The target is the nucleoid-associated protein YbaB from Micromonospora.

Target sequence: MADRAARARTLSTQVQALTGSATSPDRSVQVTVDSSGLLIDLRLDERIRQHPSAQTARHIMDTTRAAHADLLKRLTEATTETLGDSDPTGRAVIDSYQRRLGAQESRPDVQR

Starting nanobody, numbered sequentially along its chain: EVQLVESGGGLVQAGGSLRLSCVASGITIGGSLNAWYRQPPGNERDWVATIIGNQTFYADSVKGRFTVSRDNAKNTLYLQMNSLEPEDTATYYCWDYAEDIWGQGTLVTVSS

A model of the two together, with the target as the first chain:
Amino acid sequence: MADRAARARTLSTQVQALTGSATSPDRSVQVTVDSSGLLIDLRLDERIRQHPSAQTARHIMDTTRAAHADLLKRLTEATTETLGDSDPTGRAVIDSYQRRLGAQESRPDVQR
Amino acid sequence: EVQLVESGGGLVQAGGSLRLSCVASGITIGGSLNAWYRQPPGNERDWVATIIGNQTFYADSVKGRFTVSRDNAKNTLYLQMNSLEPEDTATYYCWDYAEDIWGQGTLVTVSS
Repeated sequence: MADRAARARTLSTQVQALTGSATSPDRSVQVTVDSSGLLIDLRLDERIRQHPSAQTARHIMDTTRAAHADLLKRLTEATTETLGDSDPTGRAVIDSYQRRLGAQESRPDVQR
Repeated sequence: EVQLVESGGGLVQAGGSLRLSCVASGITIGGSLNAWYRQPPGNERDWVATIIGNQTFYADSVKGRFTVSRDNAKNTLYLQMNSLEPEDTATYYCWDYAEDIWGQGTLVTVSS
């Protein structure tokens, strides 16, 4: 008996605990982001000291994008499980979240 | 008796602000999924904003201008509407997913 109130409580709990995480392919970078996409944990393997800083910066940025993708995946799964695949409110929530995360990832570096 | 009652609508000039309230009775809205919708005159009901747990989601047309929030102690859902435009003219409804109920609506008219 999965009634609406139980589904709503489950979704609310999942969303409150929502984080995204990713590890770079060489495992030298691990990133965790919160539900707003803000970086909350960054772990670097000591081997990064043997690489140019630009390479490490690129790996951090790539891993952060992967963490945002994980965040969207988790929200999508939780929302779909509760509201169903075709619910208009669920679709609107997912689309809104995707746009929010995409804006953070696509923001150009305006240095100089 | 289970009901949602919106209030705070009215006539406001473009650029103005209004705060809508939706008081729930007979149910507890904390831990549910709650949303604001609006129905412009002669049009279909459109999604405005959703709150799930501690996360909020917005339609592109209101992002940055509207803020949804919830006070669980008062069992009340809020919609703060800033920088109002004539296109925001509509009857605003609150919705609770857990009980699948709507309020009666509160009219917002934005004059140019």

All structures here, and all gains, losses or lack of change in binding, are computational estimates rather than measurements.

The first mutant combines L33→R in CDR1 with F57→Y in CDR2 and is predicted to impair binding severely. In the starting design, which is the incumbent, the binder's L33 rests against target L83, and its F57 lies among target L75, V93 and Y97. The mutant cannot be placed reliably on the target. Both replacements bring polar groups to largely hydrophobic contacts, so either could be responsible.

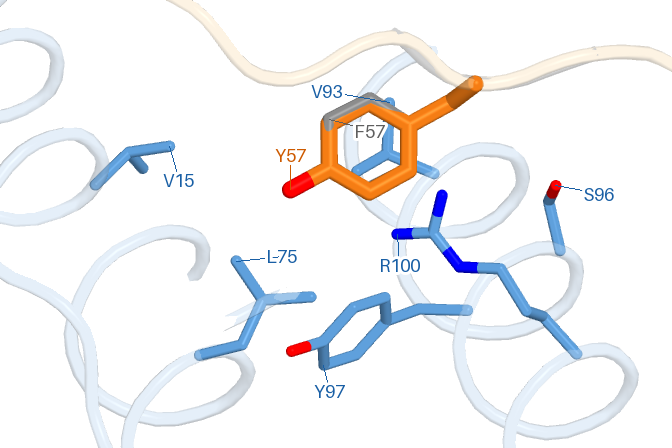
F57→Y, overlaid on the earlier design's pose near target L75, V93 and Y97, with the old side chain gray, the new one orange and target residues blue. Dashes in these pictures mark polar contacts in a single prediction; the text goes by what most predictions agree on, which may be fewer bonds.

Pairing S32→L with T50→L is predicted to be harmful. In CDR1, leucine makes firm contact with target A8 and R9, where serine only grazed A8. In CDR2, however, the binder's T50 sat snugly against target V93, and leucine only skims T89 and V93. The backbone hydrogen bond from binder Y58 to target S96 also disappears. The larger side chain at 50 may shift CDR2 enough to outweigh the new contact in CDR1.

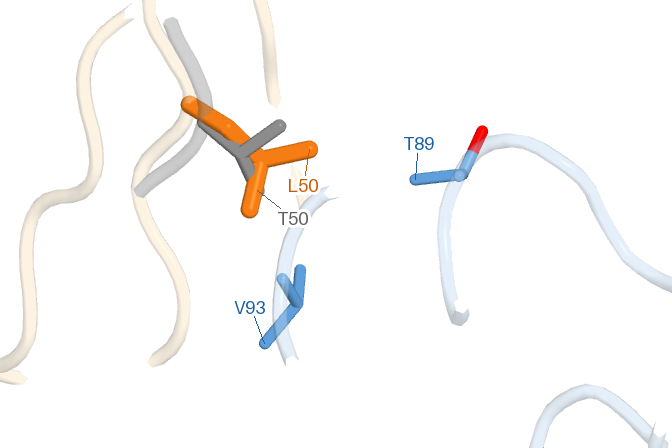
T50→L beside target T89 and V93.

I52→L and N54→S, both in CDR2, are together predicted to impair binding. Locally, little looks amiss: leucine keeps the isoleucine's contacts with target L11 and V15 and adds S12, while serine hydrogen-bonds to target Q16, which asparagine simply lay against. The losses are elsewhere. Binder T50 leaves target V93, binder F57 leaves target L75, and binder Y58 loses its bond to target S96, suggesting that the loop as a whole sits less well.

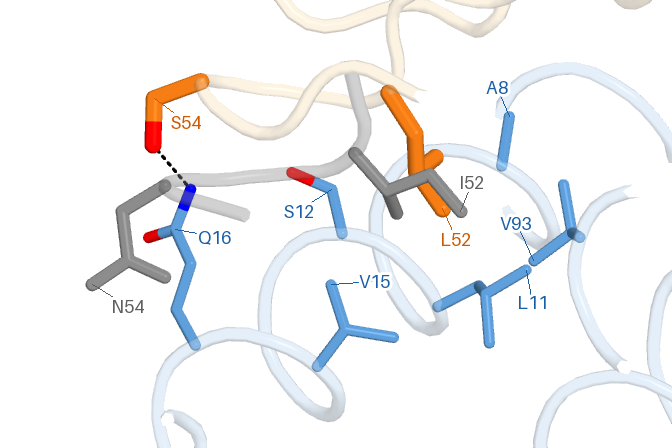
I52→L and N54→S with target L11, S12, V15 and Q16.

A mutant carrying F57→Y and Y97→R is predicted to be very harmful, and its placement is uncertain. The binder's Y97, in CDR3, contacts target R4, A8, T82 and L83, and hydrogen-bonds to R7, to the backbone of T82 and, through its own backbone, to R4. Arginine would remove the ring and set a positive charge beside two target arginines. That is a plausible cost, though it cannot be separated from the change at 57.

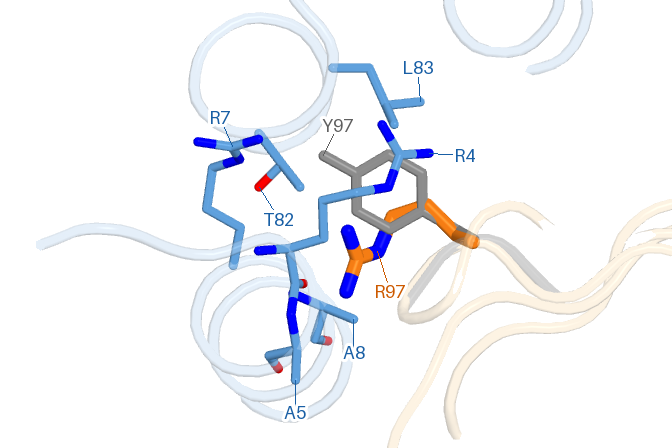
Y97→R, overlaid on the earlier design's pose, with target R4, R7, A8, T82 and L83.

With L33→V and D100→F, the prediction is again for greatly impaired binding. Valine is hydrophobic but shorter than leucine and may not reach target L83. Phenylalanine gives up the salt bridge between the binder's D100, in CDR3, and target R4. No dependable model of the complex emerges to show which matters more.

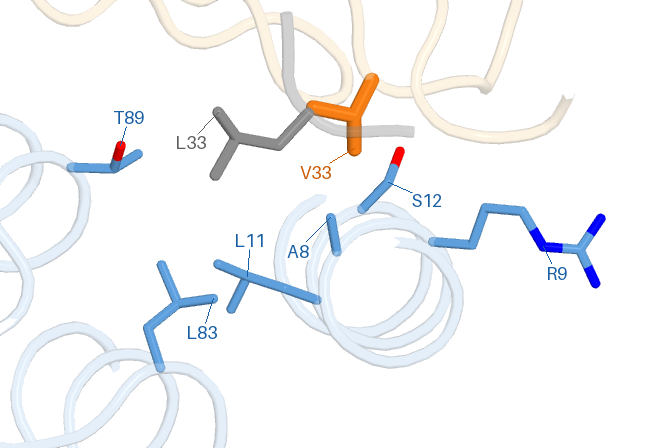
L33→V near target L11, L83 and T89.

G53→D together with Y97→M is predicted to do considerable harm, leaving no clear binding mode. The binder's G53, in CDR2, lies just within reach of target S12 and Q16, where an aspartate might be crowded. Methionine at 97 keeps some hydrophobic bulk, but it has neither the flat ring nor the hydroxyl that tyrosine offers to the region around target R7 and T82.

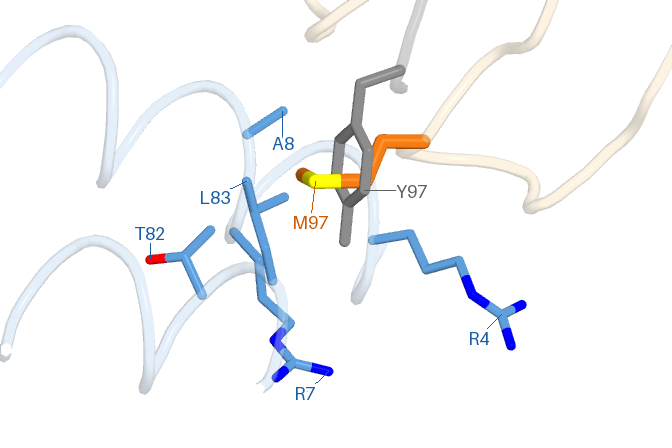
Y97→M among target R4, R7, A8, T82 and L83.

The combination of I52→K and F57→I is predicted to impair binding sharply. Lysine brings a charge to the spot where the binder's I52 meets target L11 and V15. Isoleucine at 57 is smaller than phenylalanine and branches near the backbone, so it may cover target L75, V93 and Y97 poorly. These are inferences from the incumbent, since the mutant's position is unresolved.

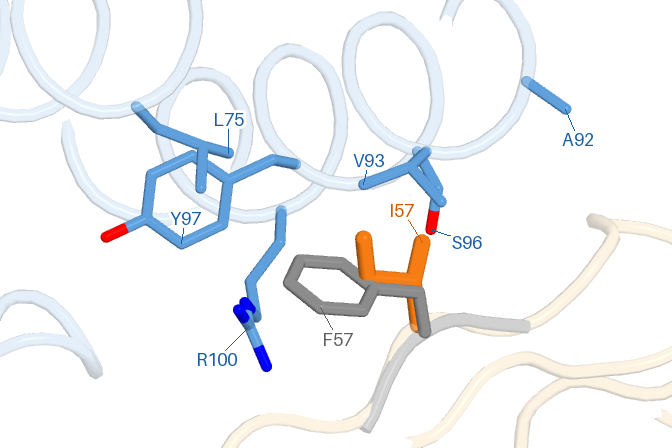
F57→I, overlaid on the earlier design's pose, near target L75, V93 and Y97.

G31→D with Q55→F is predicted to be harmful. The binder's G31, in CDR1, brushed target A8, R9 and S12, and aspartate only brushes the first two. In CDR2, phenylalanine keeps the glutamine's contacts with target V15 and S35 and extends to L71 and L75, but it cannot make the hydrogen bond to S35. The salt bridge from binder D100 to target R4 is lost as well. The added hydrophobic contact apparently does not make up for these losses.

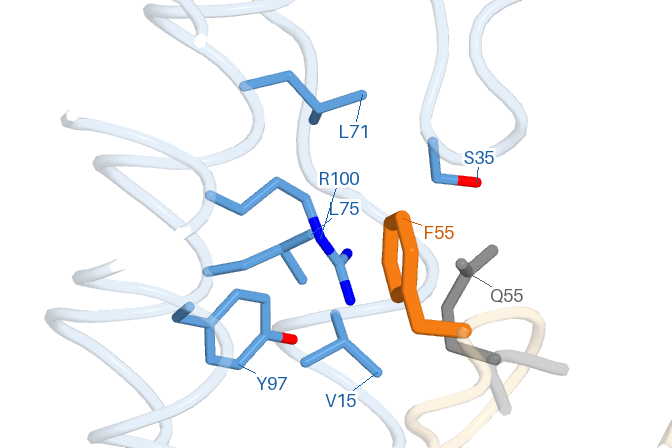
Q55→F with target V15, S35, L71 and L75.

S32→I combined with A98→S is predicted to improve binding, and this mutant becomes the incumbent. Isoleucine settles against target A8 and R9, while serine in CDR3 preserves the alanine's contact with target A5. Elsewhere, the binder's framework Y37 gains a hydrogen bond to the backbone of target T89, and binder T50 now meets T89 too. Leucine at 32 reached the same target residues in a mutant that fared worse, but that one also replaced T50. Filling this space probably helps, although neither replacement is tested alone.

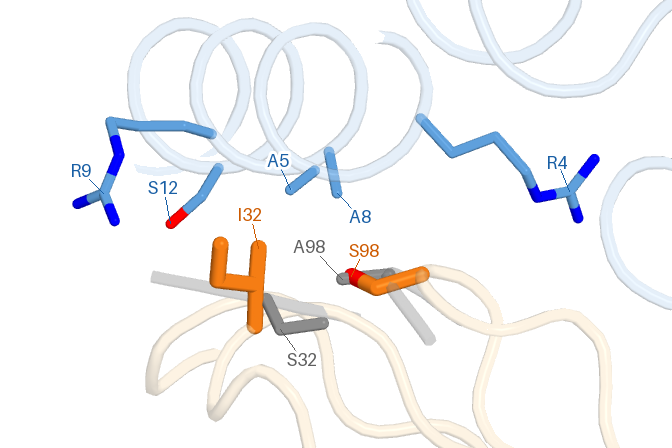
S32→I and A98→S with target R4, A5, A8 and R9.

Adding I52→Y and Q55→L to the new incumbent is predicted to be highly harmful. The binder's I52 now fits against target L11, S12 and V15, and its Q55 against V15. Tyrosine may be too large for that stretch of helix, and leucine removes a polar group from the loop. The mutant finds no convincing position, so the cause stays open.

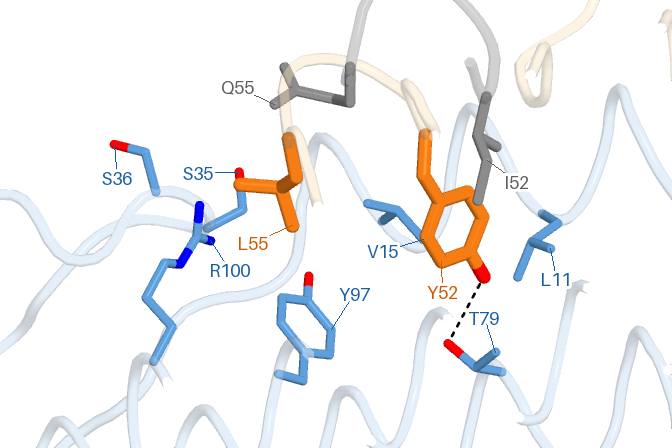
I52→Y and Q55→L near target L11, V15 and S35.

For T50→K with Y97→F, the model predicts heavily impaired binding and offers no trustworthy complex. Lysine is long and charged for the space the binder's T50 occupies against target T89 and V93. Phenylalanine keeps the ring at 97 but drops the hydroxyl, the likely partner of target R7 and the T82 backbone. With both changes present, the hydroxyl's importance is only suggested.

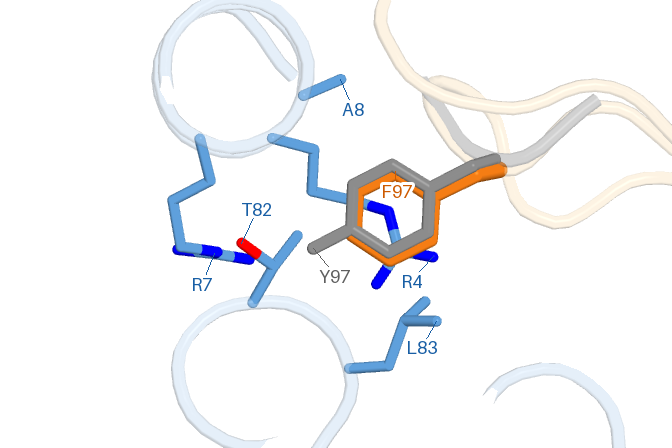
Y97→F, overlaid on the earlier design's pose, with target R4, R7, T82 and L83.

I32→Y and S98→Y are jointly predicted to be very harmful. Both positions face the target's N-terminal helix, with binder I32 against A8 and R9 and binder S98 against A5. Two bulky rings may hold the nanobody away from a surface that smaller residues approach closely, which would fit the lack of a well-defined complex.

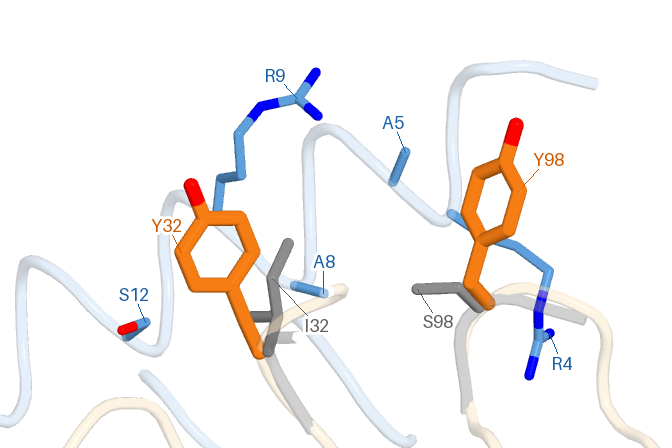
I32→Y and S98→Y facing target A5, A8 and R9.

The CDR2 replacements T56→S and F57→L are predicted to impair binding greatly. Leucine still meets target V93 and Y97, as phenylalanine does in the incumbent. Serine, however, has no stable contact with the target, so the backbone hydrogen bond from binder 56 to target R100 is gone. The binder's framework D60 also sits less closely against target R99. This edge of the interface seems to loosen, but the contacts do not fully explain so large a drop.

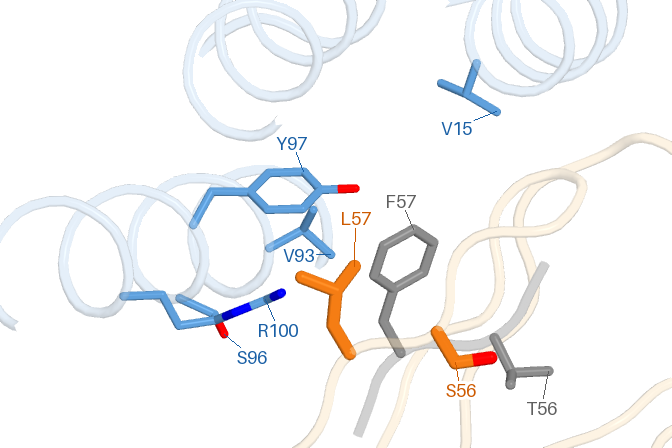
T56→S and F57→L with target V93, Y97 and R100.

In CDR3, E99→L with D100→W is predicted to be helpful, and both replacements carry forward into a new incumbent. Leucine lies against target M1, which glutamate hardly reached. Tryptophan gives up the salt bridge to target R4 but stays in contact with it, and a broad aromatic ring is a good partner for arginine. Binder S98 also gains a backbone hydrogen bond to R4. The salt bridge thus looks dispensable here, which hints that L33→V was the costlier partner of D100→F, though the rings and the surrounding sequences differ.

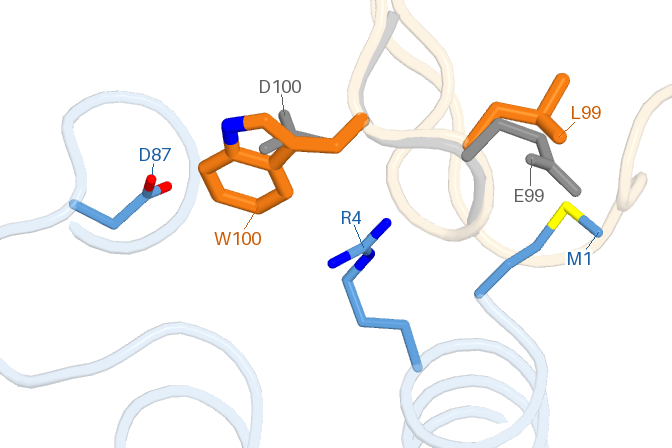
E99→L and D100→W with target M1, R4 and D87.

F57→Y paired with S98→D is predicted to do great harm, and the nanobody has no settled position. The binder's S98 lies against target A5 while its backbone bonds to R4, and a charged aspartate may fit there poorly despite the nearby arginine. Tyrosine at 57 has now accompanied a large predicted loss with three different partners, which casts suspicion on a hydroxyl near target V93 and Y97.

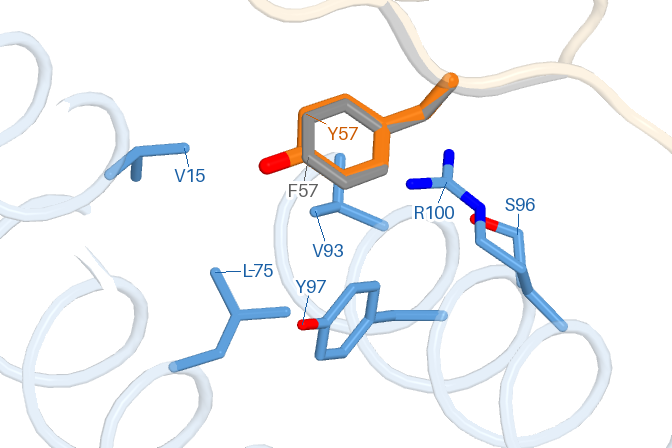
F57→Y, overlaid on the earlier design's pose, near target L75, V93 and Y97.

Combining F57→L with Y58→H is predicted to impair binding drastically, with no credible placement. The binder's Y58, in CDR2, only grazes target S96 in the incumbent, so it has little direct contact to lose. Loss of the ring against target V93 and Y97 is the likelier cause, as the earlier mutant with leucine at 57 also fared much worse.

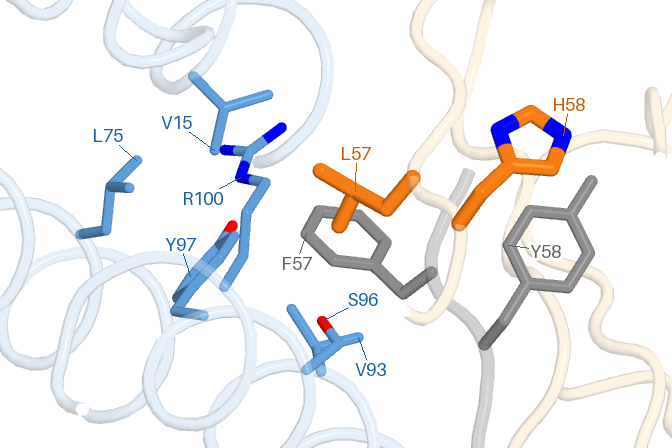
F57→L and Y58→H near target V93, S96 and Y97.

T50→F with L99→I is predicted to be strongly harmful, and the complex is again poorly defined. Isoleucine is a modest change from the leucine that meets target M1. Phenylalanine is much bigger than the threonine against target T89 and V93, and crowding there would be consistent with the results for leucine and lysine at binder position 50.

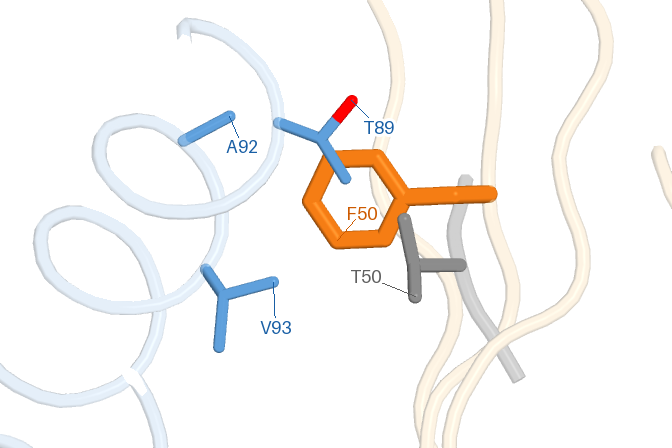
T50→F beside target T89, A92 and V93.

A large impairment of binding is predicted for I32→N with G53→A. Asparagine only skims target A8 and S12, where isoleucine sat firmly against A8 and R9. Alanine makes closer contact with target S12 than glycine did, but binder I52 loses its own contact there. Binder T50 also leaves target T89, and binder Y37 loses its bond to that residue's backbone. These last two contacts arrived with the mutant that introduced I32, which supports a role for isoleucine, although the added methyl at 53 may also displace CDR2.

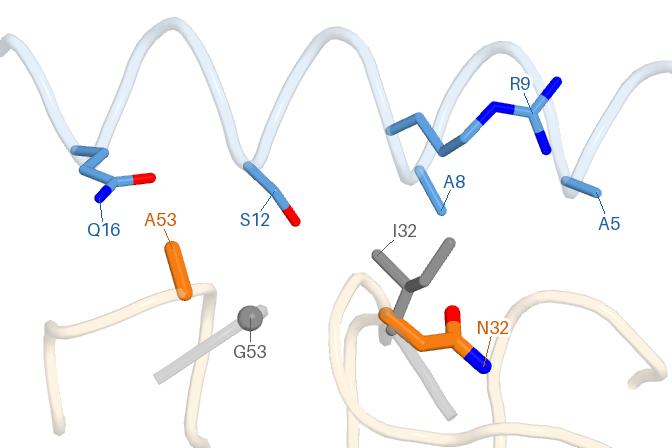
I32→N and G53→A with target A8, R9 and S12.

The best design overall carries S32→I, A98→S, E99→L and D100→W. It is predicted to bind far better than the starting nanobody, and its interface is modelled with confidence.

Final sequence: EVQLVESGGGLVQAGGSLRLSCVASGITIGGILNAWYRQPPGNERDWVATIIGNQTFYADSVKGRFTVSRDNAKNTLYLQMNSLEPEDTATYYCWDYSLWIWGQGTLVTVSS

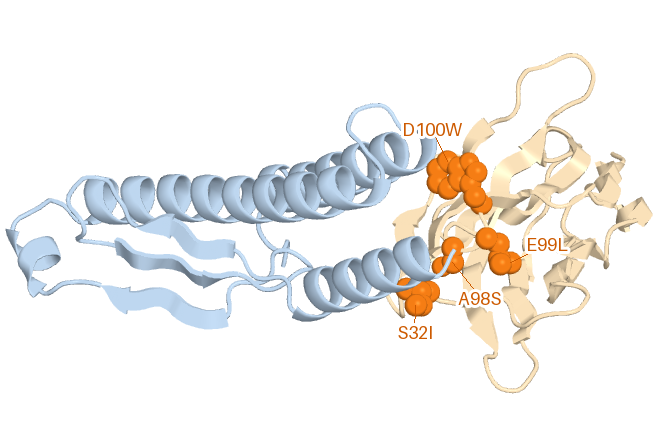
The final complex, with the target pale blue, the binder pale orange and the side chains that differ from the start as orange spheres.

The predictions favor a binder that covers the target's N-terminal helix and the helical surface from T82 to R100, with the caveat that every replacement was made as part of a pair. At the N-terminal end, they favor isoleucine at binder 32 against target A8 and R9, a small residue at 98 against A5, leucine at 99 against M1 and tryptophan at 100 against R4. Binder Y97 appears to link the two surfaces, using its ring and hydroxyl among target R4, R7, T82 and L83.

The other hydrophobic contacts to keep are binder L33 with target L83, binder I52 with target L11 and S12, and binder F57 with target V93 and Y97. Binder 50 is best left as a compact threonine against target T89 and V93, and 53 as glycine. Support comes from the backbone bond between binder T56 and target R100, and from the framework, where Y37 bonds to target T89, W47 meets target A92 and S96, and D60 forms a salt bridge with target R99.

The predictions argue against charges at the hydrophobic contacts, larger side chains at binder 50, aromatic rings at 32, 52 and 98, and replacing binder F57 or Y97 even with close relatives. They also disfavor gaining a local contact at the expense of how the rest of CDR2 sits on the target.